The nanobody covered a largely helical patch on the universal stress protein UspA from Burkholderiales, where nonpolar and aromatic side chains lie next to charged ones. All structures described here are models, and every change in binding was computed, with none checked by experiment.

Target sequence, which may be one domain of the protein: MKILIAADGSPYTRRVLDYLASHPEFIEGHQEYVVLHAVAAVPARAASSVSKELLDSYYDEEAERVFKPIRSFFKKQSLNADFVSKVGHAADVIGKVAKQGKFDLLIMGSRGHGAVASLLMGSVAVKVLGHCDTPVLLVR

Starting nanobody (VHH, 114 residues): QVQLVETGGGLVQPGGSLRLSCTASGFTFEYYAMTWYRQAPGKQRELVAVILAGSSTTNYTDSVRGRFTISRDNTKNMVYLQMNSLKPEDTAVYYCNVFGSESWGQGTQVTVSS

Computed backbone of the complex, before any changes:
């Protein structure tokens, strides 16, 4: 299968990785993995105050902070993955990439940063389910 | 909670130097790009300098380039602004902040006057 993993670096990202590690079909299967992180855009006034080169470096550093522990997980499991970052609102980025990449499965945490314990699903997950035809595995 | 405390401001003559310091707490400082802004009386707050989390990449507004140097010490959670060849137009309240943040502390006053 071609599998998209949406990651935000929250504790729910760790839960996704733990789930993968405990299920042979993901670890021992011949799966194609893409790890996606949506980086929040800086406010327009801040973005216009710096060079494009500095802004690009900023977004790359933000994404790598999320990717670094995930790269370590994939290396430890002897799995390959492509790592992709996009600047934008998370639900929009995830939905667009899932559609354009023709993924068989999208895996994401049910919630993310700032999770409210009384809520079953975070706002990103709700929006993705409303706009995405790709089968979704939500890890709790 | 995020706390940023600016120090090192003061009165200095034109051509003089000052070093501003910013002590950061309440977040993982080494992950964040840091900025210095300034606001002169009656003017909008403007970016002065930016330093990325990796500490090697910096950017400056044109009016201070070559005179000011931003630096950071991730082991002490500190950001610095070395201000050389100061001019009266550098008179302002100086603020440090996380790049992209809209929350501001009290800042530190720099006055360049004879």
């Amino acid at each position: 299968m071609k599998i998209l993993i949406a990651a935000d670096g929250s504790p729910y990202t760790r839960r996704v990785l733990d789930y993968l590690a405990s299920h042979p079909e993901f670890i021992e299967g011949h799966q194609e993995y893409v790890v996606l992180h949506a980086v929040a855009a800086v406010p327009a006034r801040a973005a216009s105050s710096v060079s494009k080169e500095l802004l690009d470096s900023y977004y790359d550093e933000e994404a790598e902070r999320v990717f670094k522990p995930i790269r370590s997980f994939f290396k430890k499991q002897s799995l390959n993955a492509d790592f992709v970052s996009k600047v934008g609102h998370a639900a929009d980025v995830i939905g667009k990439v899932a559609k354009q990449g023709k993924f068989d499965l999208l895996i994401m945490g049910s919630r993310g940063h700032g999770a409210v314990a009384s809520l079953l699903m975070g706002s990103v997950a709700v929006k993705v389910l409303g706009h995405c035809d790709t089968p979704v595995l939500l890890v709790r | 909670q995020v706390q940023l405390v600016e120090t090192g401001g003061g009165l200095v003559q034109p051509g003089g130097s000052l070093r501003l310091s910013c002590t950061a707490s309440g977040f993982t400082f080494e992950y964040y790009a840091m900025t210095w802004y300034r606001q002169a009386p009656g003017k909008q707050r403007e970016l002065v300098a930016v330093i990325l989390a990796g500490s090697s990449t910096t950017n400056y507004t044109d009016s201070v380039r070559g005179r000011f140097t931003i630096s950071r010490d991730n082991t002490k959670n500190m950001v610095y602004l070395q201000m050389n060849s100061l001019k009266p137009e550098d008179t302002a309240v100086y603020y440090c902040n996380v790049f992209g943040s809209e929350s501001w502390g009290q800042g530190t006053q720099v006055t360049v006057s004879s």

Residues are numbered sequentially along each chain, not by an antibody scheme. At the start, binder Phe99 in CDR3 lay against target Val42, Ala46, Val50, Leu55 and Tyr58. In CDR2, binder Val50, Leu52 and Asn59 gathered around target Leu54, and the backbone of binder Ala53 hydrogen-bonded to target Glu61. In CDR1, binder Tyr31 and Ala33 met target Arg65 and Tyr58, respectively. Each variant was made from, and compared with, the best design up to that point, called the baseline.

## Variant 1: positions 99 and 102

Two CDR3 residues were mutated, phenylalanine 99 to tryptophan and glutamate 102 to aspartate. The phenylalanine had occupied the nonpolar patch between target Val42 and Tyr58, whereas the glutamate only grazed target Pro43.

Predicted binding was far weaker, and the baseline was kept. The variant could not be placed reliably on the target, so its contacts are unknown. The larger ring may have fitted poorly, but the pair did not separate that effect from the shortening of the acidic side chain.

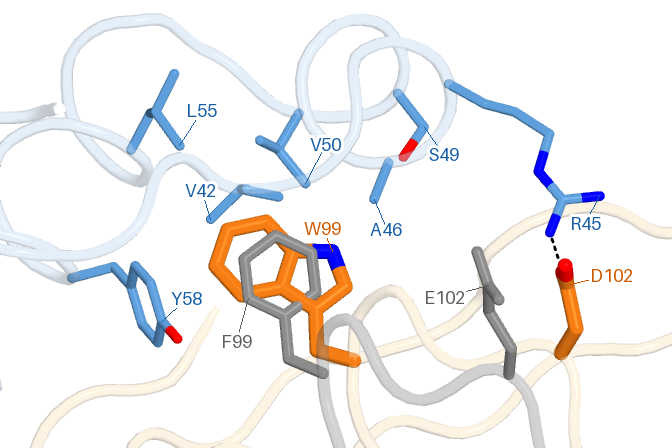
Phenylalanine 99 to tryptophan and glutamate 102 to aspartate near target Val42, Arg45, Ala46 and Tyr58, with old side chains in gray, new ones in orange and target residues in blue. The close-ups each come from a single predicted structure, whose polar contacts are dashed; some don't hold up in repeat predictions, and the text doesn't count them.

## Variant 2: positions 30 and 99

Glutamate 30 to lysine, a charge reversal in CDR1, was combined with phenylalanine 99 to tryptophan. Unlike the phenylalanine, binder Glu30 had made no lasting contact with the target.

This variant was also a much poorer predicted binder and was set aside. Its position on the target was uncertain. Suspicion fell on the tryptophan, which the first two variants shared, although an effect of the charge reversal could not be excluded.

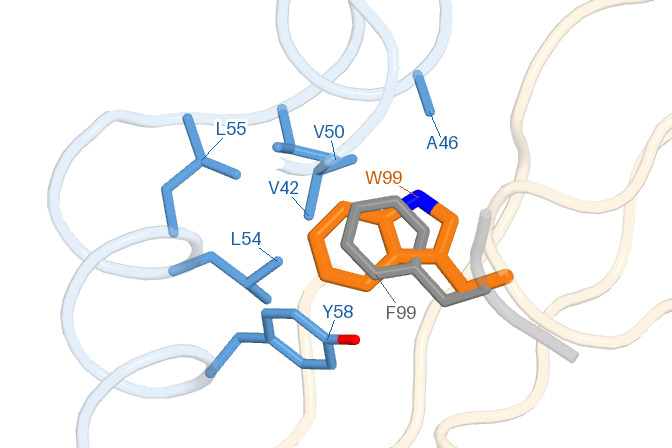
Phenylalanine 99 to tryptophan among target Val42, Ala46, Val50, Leu54, Leu55 and Tyr58.

## Variant 3: position 99

Phenylalanine 99 to tryptophan was made alone, enlarging the ring that touched target Val42, Ala46, Val50, Leu55 and Tyr58.

The mutation was predicted to be severely damaging, and the starting design remained the baseline. No dependable complex emerged. Tryptophan was therefore sufficient to cause the loss in this background, perhaps because the surrounding binder residues held the interface in an arrangement that could not accommodate it.

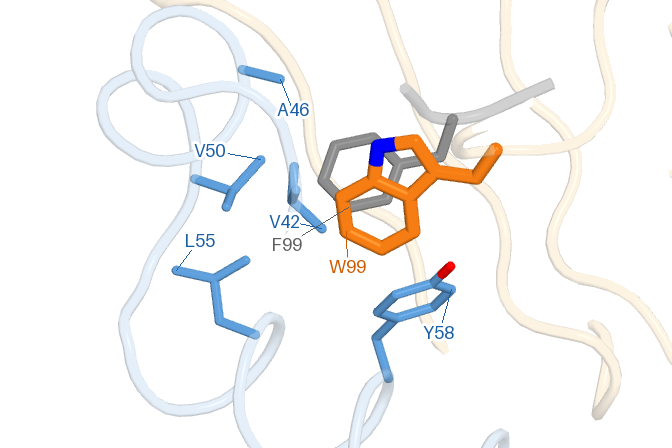
Phenylalanine 99 to tryptophan beside target Val42, Ala46, Val50, Leu55 and Tyr58.

## Variant 4: position 99

The mutation phenylalanine 99 to methionine put a flexible, nonpolar chain in place of the ring that lay against target Tyr58 and its aliphatic neighbours.

Predicted affinity decreased sharply, so methionine was not adopted. The modelling did not settle on a binding mode. Nonpolar character alone appeared insufficient, and the patch may call for the broad, rigid face of an aromatic ring.

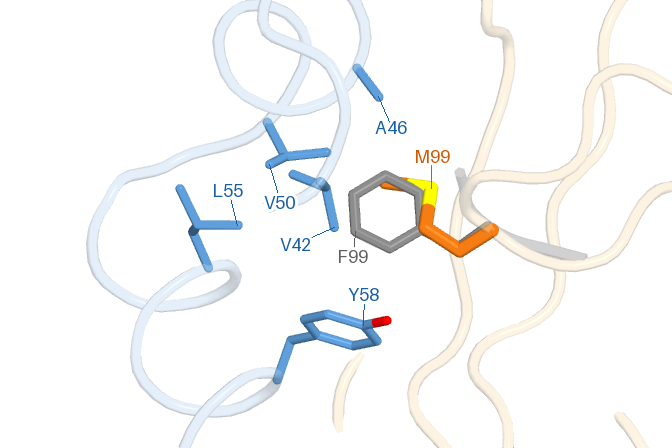
Phenylalanine 99 to methionine, laid onto the earlier design's pose, with target Val42, Ala46, Val50, Leu55 and Tyr58.

## Variant 5: positions 57 and 100

Threonine 57 to arginine in CDR2 was paired with glycine 100 to asparagine in CDR3. Both original residues had been marginal, the threonine brushing target Leu54 and the glycine target Pro43 and Ala46.

The variant was expected to be a stronger binder and became the baseline. Binder Arg57 lay against target Ser57 and hydrogen-bonded to it, while binder Asn100 made light contact with the target loop from Ala40 to Pro43 and with target Tyr58. Binder Asn59 gained contact with target Val50, although the bond from binder Ala53 to target Glu61 was lost. The longer polar side chains probably extended the interface at its edges, but their separate contributions were not resolved.

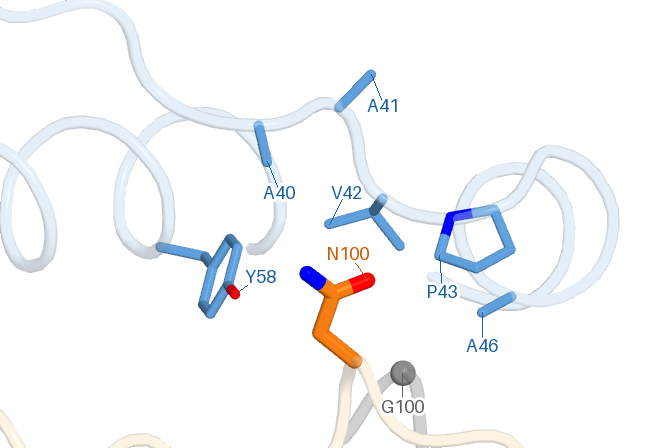
Glycine 100 to asparagine near target Ala40 to Pro43, Ala46 and Tyr58.

## Variant 6: position 55

In CDR2, the mutation was serine 55 to aspartate. The serine had hydrogen-bonded to target Glu61 through both its backbone and its side chain.

Predicted binding became much weaker, leaving variant 5 as the baseline. No trustworthy placement was obtained. A hydroxyl can donate a hydrogen bond to glutamate, whereas an ionized aspartate cannot, so the mutation probably replaced an attraction with repulsion between like charges.

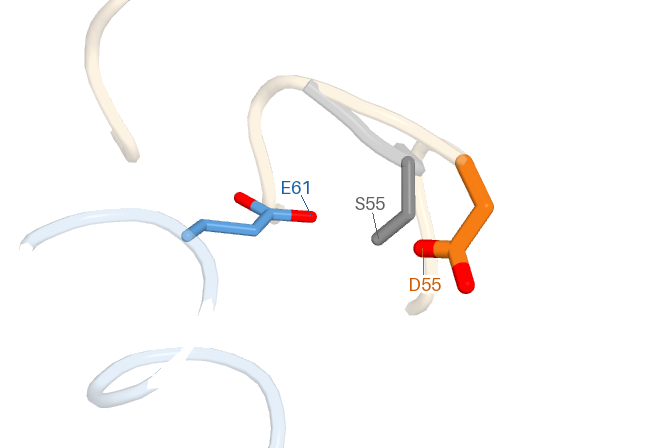
Serine 55 to aspartate next to target Glu61.

## Variant 7: positions 59 and 99

Asparagine 59 to aspartate in CDR2 was introduced together with phenylalanine 99 to tryptophan. The asparagine had touched target Val50 and Leu54 and hydrogen-bonded to the backbone of target Ser51. The phenylalanine still occupied its nonpolar patch.

Predicted affinity increased, and both mutations were carried forward. Binder Asp59 kept the earlier contacts and added a hydrogen bond to the side chain of target Ser51, whose hydroxyl suits a carboxylate. Binder Trp99 retained target Val42 and Tyr58 but exchanged target Ala46, Val50 and Leu55 for Leu54. Elsewhere, binder Tyr32 met target Arg65, binder Ala53 recovered its bond to target Glu61, and binder Asn100 bonded to the backbone of target Ala40.

The tryptophan that had been so costly in variant 3 was now accommodated. Binder Arg57, Asn100 or Asp59 may have allowed a slightly different seating, but no variant established which mattered, or whether tryptophan itself contributed to the gain.

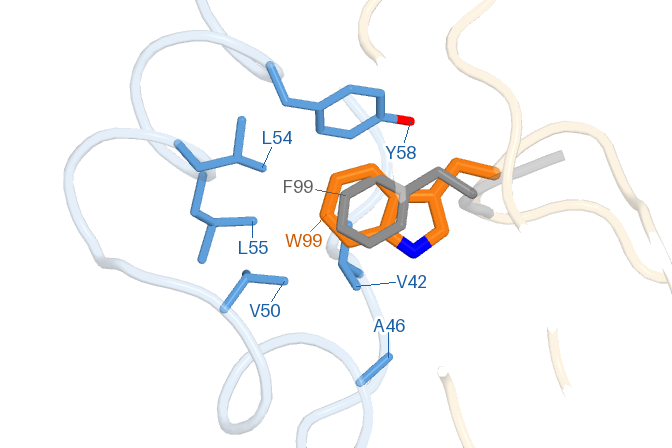
Phenylalanine 99 to tryptophan, shown with target Val42, Ala46, Val50, Leu54, Leu55 and Tyr58.

## Variant 8: positions 52 and 54

Leucine 52 to asparagine and glycine 54 to alanine were both made in CDR2. The leucine had rested along the target helix at Leu54, Ser57, Tyr58 and Glu61, and the glycine backbone had hydrogen-bonded to that same glutamate.

The pair was predicted to be highly damaging and was dropped. How the variant would sit on the target remained unclear. Replacing a central nonpolar side chain with a polar amide was a plausible cause, though the alanine was not tested separately.

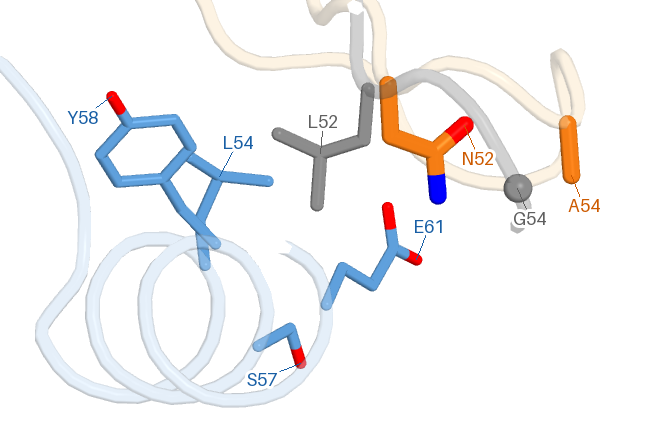
Leucine 52 to asparagine and glycine 54 to alanine, laid onto the earlier design's pose, with target Leu54, Ser57, Tyr58 and Glu61.

## Variant 9: positions 57 and 100

Arginine 57 to lysine was combined with asparagine 100 to glycine. The arginine had touched target Leu54 and hydrogen-bonded to target Ser57. The asparagine had bonded to the backbone of target Ala40 and Ala41 and lain against target Val42.

The result was a poorer predicted binder, and variant 7 stayed the baseline. Binder Lys57 preserved the hydrogen bond but not the leucine contact, and binder Gly100 no longer engaged the target. Binder Tyr32 also lost target Arg65, and binder Ala53 its bond to target Glu61. Removing the amide probably released the target loop, although the lysine may have shared responsibility.

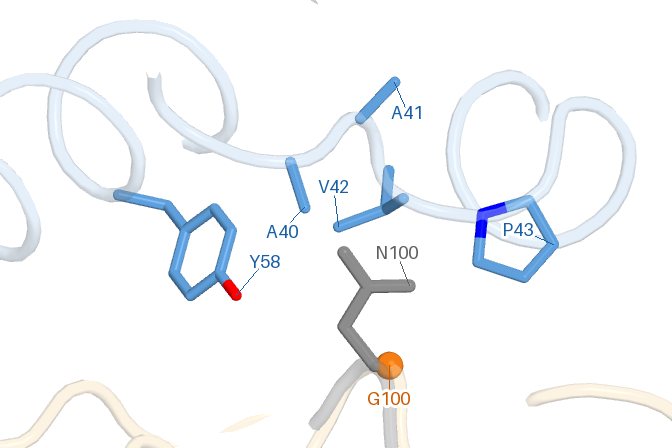
Asparagine 100 to glycine beside target Ala40 to Pro43 and Tyr58.

## Variant 10: position 99

Tryptophan 99 to lysine was tested alone, at the site where the ring contacted target Val42, Leu54 and Tyr58.

The variant was expected to be a far weaker binder, so tryptophan was retained. The model gave no credible arrangement of the two chains. Lysine removed the aromatic surface, as methionine had, and presumably also incurred the cost of placing a charge among nonpolar groups.

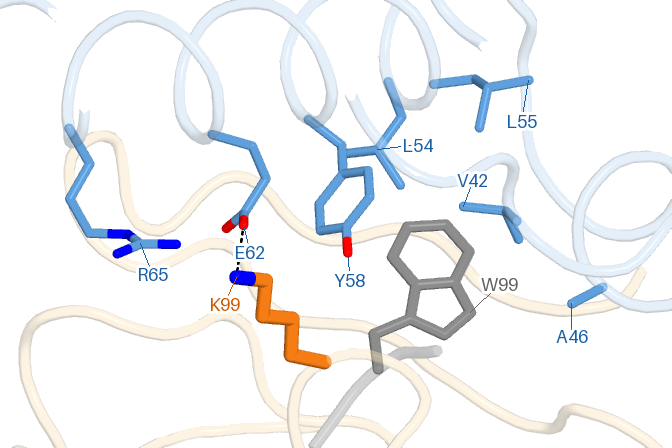
Tryptophan 99 to lysine, with target residues including Val42, Leu54, Tyr58, Glu62 and Arg65.

## Variant 11: positions 58 and 100

Two aromatic residues were introduced, by threonine 58 to phenylalanine in CDR2 and asparagine 100 to tryptophan in CDR3. The threonine had only skimmed target Leu54, while the asparagine had bonded to the target backbone at Ala40 and Ala41.

Predicted affinity decreased, and neither mutation was kept. Binder Phe58 remained just as peripheral, and binder Trp100 found no stable partner. Binder Trp99 traded target Leu54 for Ala46, and the bond from binder Ala53 to target Glu61 disappeared. The added bulk apparently supplied nothing to offset the lost hydrogen bonds.

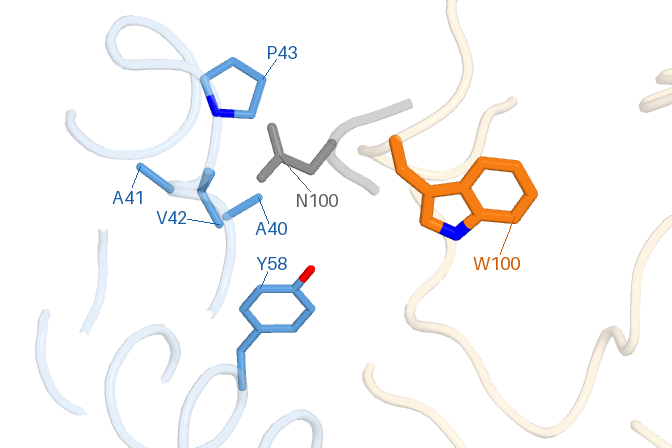
Asparagine 100 to tryptophan near target Ala40 to Pro43 and Tyr58.

## Variant 12: position 52

The single mutation leucine 52 to tyrosine altered the CDR2 side chain nestled against target Leu54, Ser57, Tyr58 and Glu61.

It was predicted to be very damaging, and the baseline did not change. The variant could not be positioned with any certainty. Together with variant 8, this suggested a snug site suited to a medium-sized aliphatic residue, for which tyrosine was probably too large.

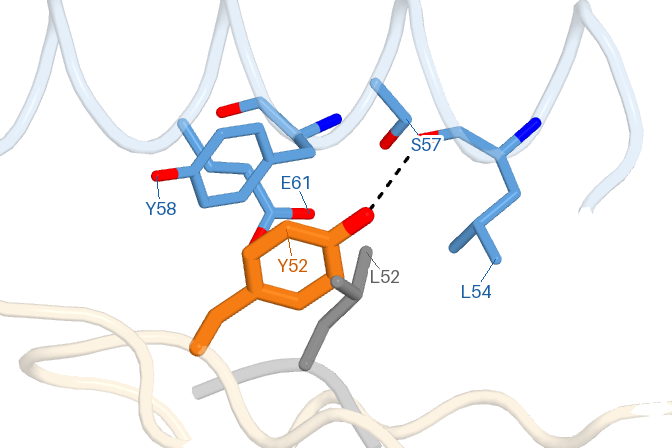
Leucine 52 to tyrosine against target Leu54, Ser57, Tyr58 and Glu61.

## Variant 13: position 54

Glycine 54 to lysine added a long, basic side chain to a CDR2 residue that had reached target Glu61 through a backbone hydrogen bond.

Predicted binding was stronger, and this variant became the baseline. Binder Lys54 kept the backbone bond and also lay against the glutamate. The extra contact and complementary charge probably explained the gain, although no salt bridge was identified. Since glycine was evidently dispensable, the loss in variant 8 more likely arose at position 52.

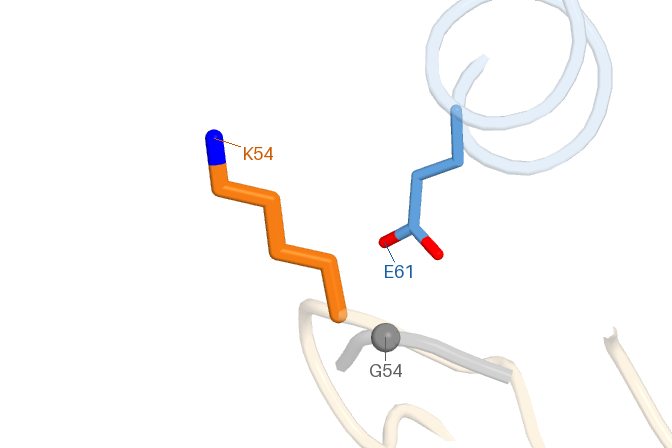
Glycine 54 to lysine next to target Glu61.

## Variant 14: positions 32 and 59

Tyrosine 32 to tryptophan in CDR1 accompanied aspartate 59 to leucine in CDR2. The tyrosine had touched and hydrogen-bonded to target Arg65. The aspartate had bonded to the backbone and side chain of target Ser51 and contacted target Val50 and Leu54.

A large decrease in predicted affinity ruled out the pair. The binding geometry was left undetermined. Each mutation removed oxygen atoms able to accept hydrogen bonds, and either or both could have accounted for the loss.

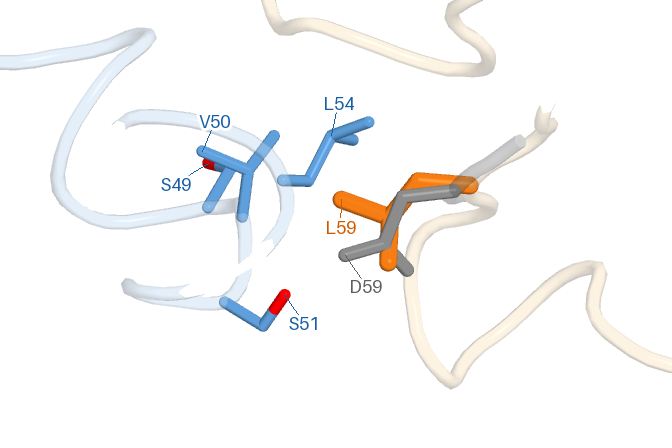
Aspartate 59 to leucine near target Ser49, Val50, Ser51 and Leu54.

## Variant 15: position 102

Glutamate 102 to glycine removed a CDR3 side chain that had no persistent contact with the target in this baseline.

The mutation was predicted to be tolerated, with essentially no change in binding, and was not carried forward. The glycine likewise stayed clear of the target, consistent with a position outside the interface.

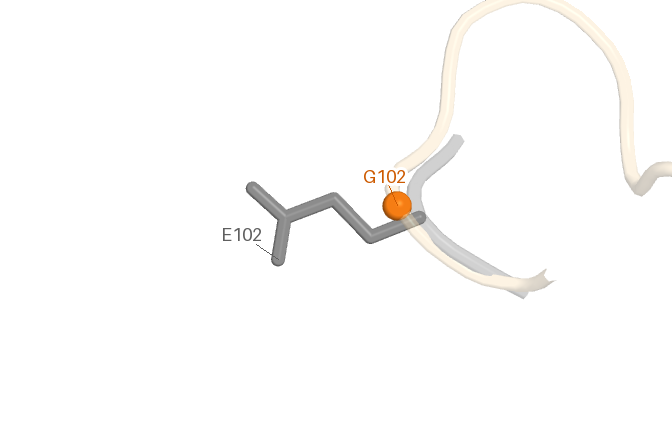
Glutamate 102 to glycine, with no target residue close enough to be drawn.

## Variant 16: positions 55 and 100

Serine 55 to tyrosine was paired with asparagine 100 to valine. The serine had hydrogen-bonded to target Glu61, and the asparagine to the backbone of target Ala40 and Ala41.

This variant was a poorer predicted binder and was not retained. Binder Tyr55 lost hold of the target, while binder Val100 touched target Ala41 and Val42 without hydrogen bonding. Tyrosine was probably too long to position its hydroxyl as serine had, and valine has no polar side chain, but the two effects were not separated.

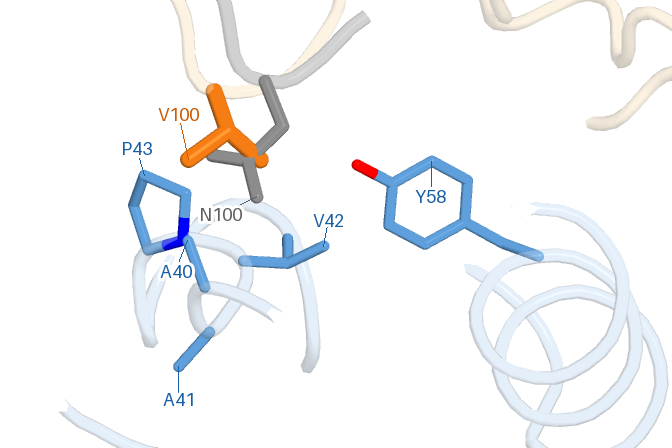
Asparagine 100 to valine beside target Ala40 to Pro43 and Tyr58.

## The resulting design and the target's preferences

Variant 13 was the best design overall. It carried Lys54, Arg57, Asp59, Trp99 and Asn100, had a confidently modelled interface, and was expected to be a far stronger binder than the starting nanobody.

Final sequence: QVQLVETGGGLVQPGGSLRLSCTASGFTFEYYAMTWYRQAPGKQRELVAVILAKSSRTDYTDSVRGRFTISRDNTKNMVYLQMNSLKPEDTAVYYCNVWNSESWGQGTQVTVSS

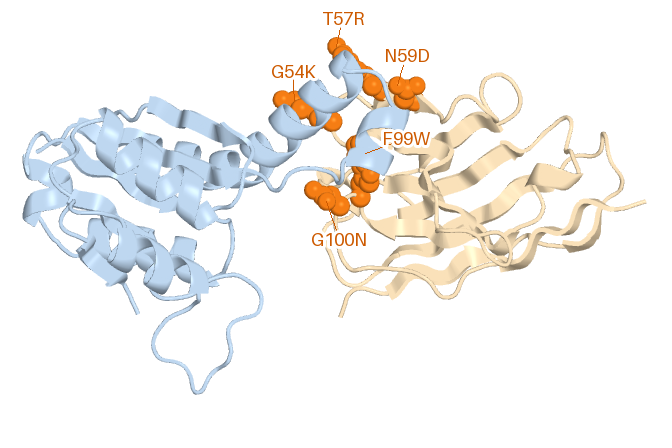
The whole final complex, with the target in pale blue, the binder in pale orange and side chains that differ from the start as orange spheres.

The predictions favored a well-fitted nonpolar core around target Val42, Leu54 and Tyr58, supplied by leucine at binder position 52 and an aromatic ring at position 99. Tryptophan suited position 99 only in the presence of binder Arg57, Asp59 and Asn100. Around this core, they favored polar residues matched to specific partners: serine at 55 and lysine at 54 for target Glu61, arginine at 57 for target Ser57, aspartate at 59 for target Ser51, asparagine at 100 for the backbone of target Ala40 and Ala41, and tyrosine at 32 for target Arg65. Support for the last four came only from paired mutations and modelled contacts, and binder position 102 mattered little.

The predictions argued against an acidic residue facing target Glu61, a flexible or charged side chain at binder position 99, a bulky or polar one at position 52, and exchanging the hydrogen-bonding residues at the rim for larger or more hydrophobic ones.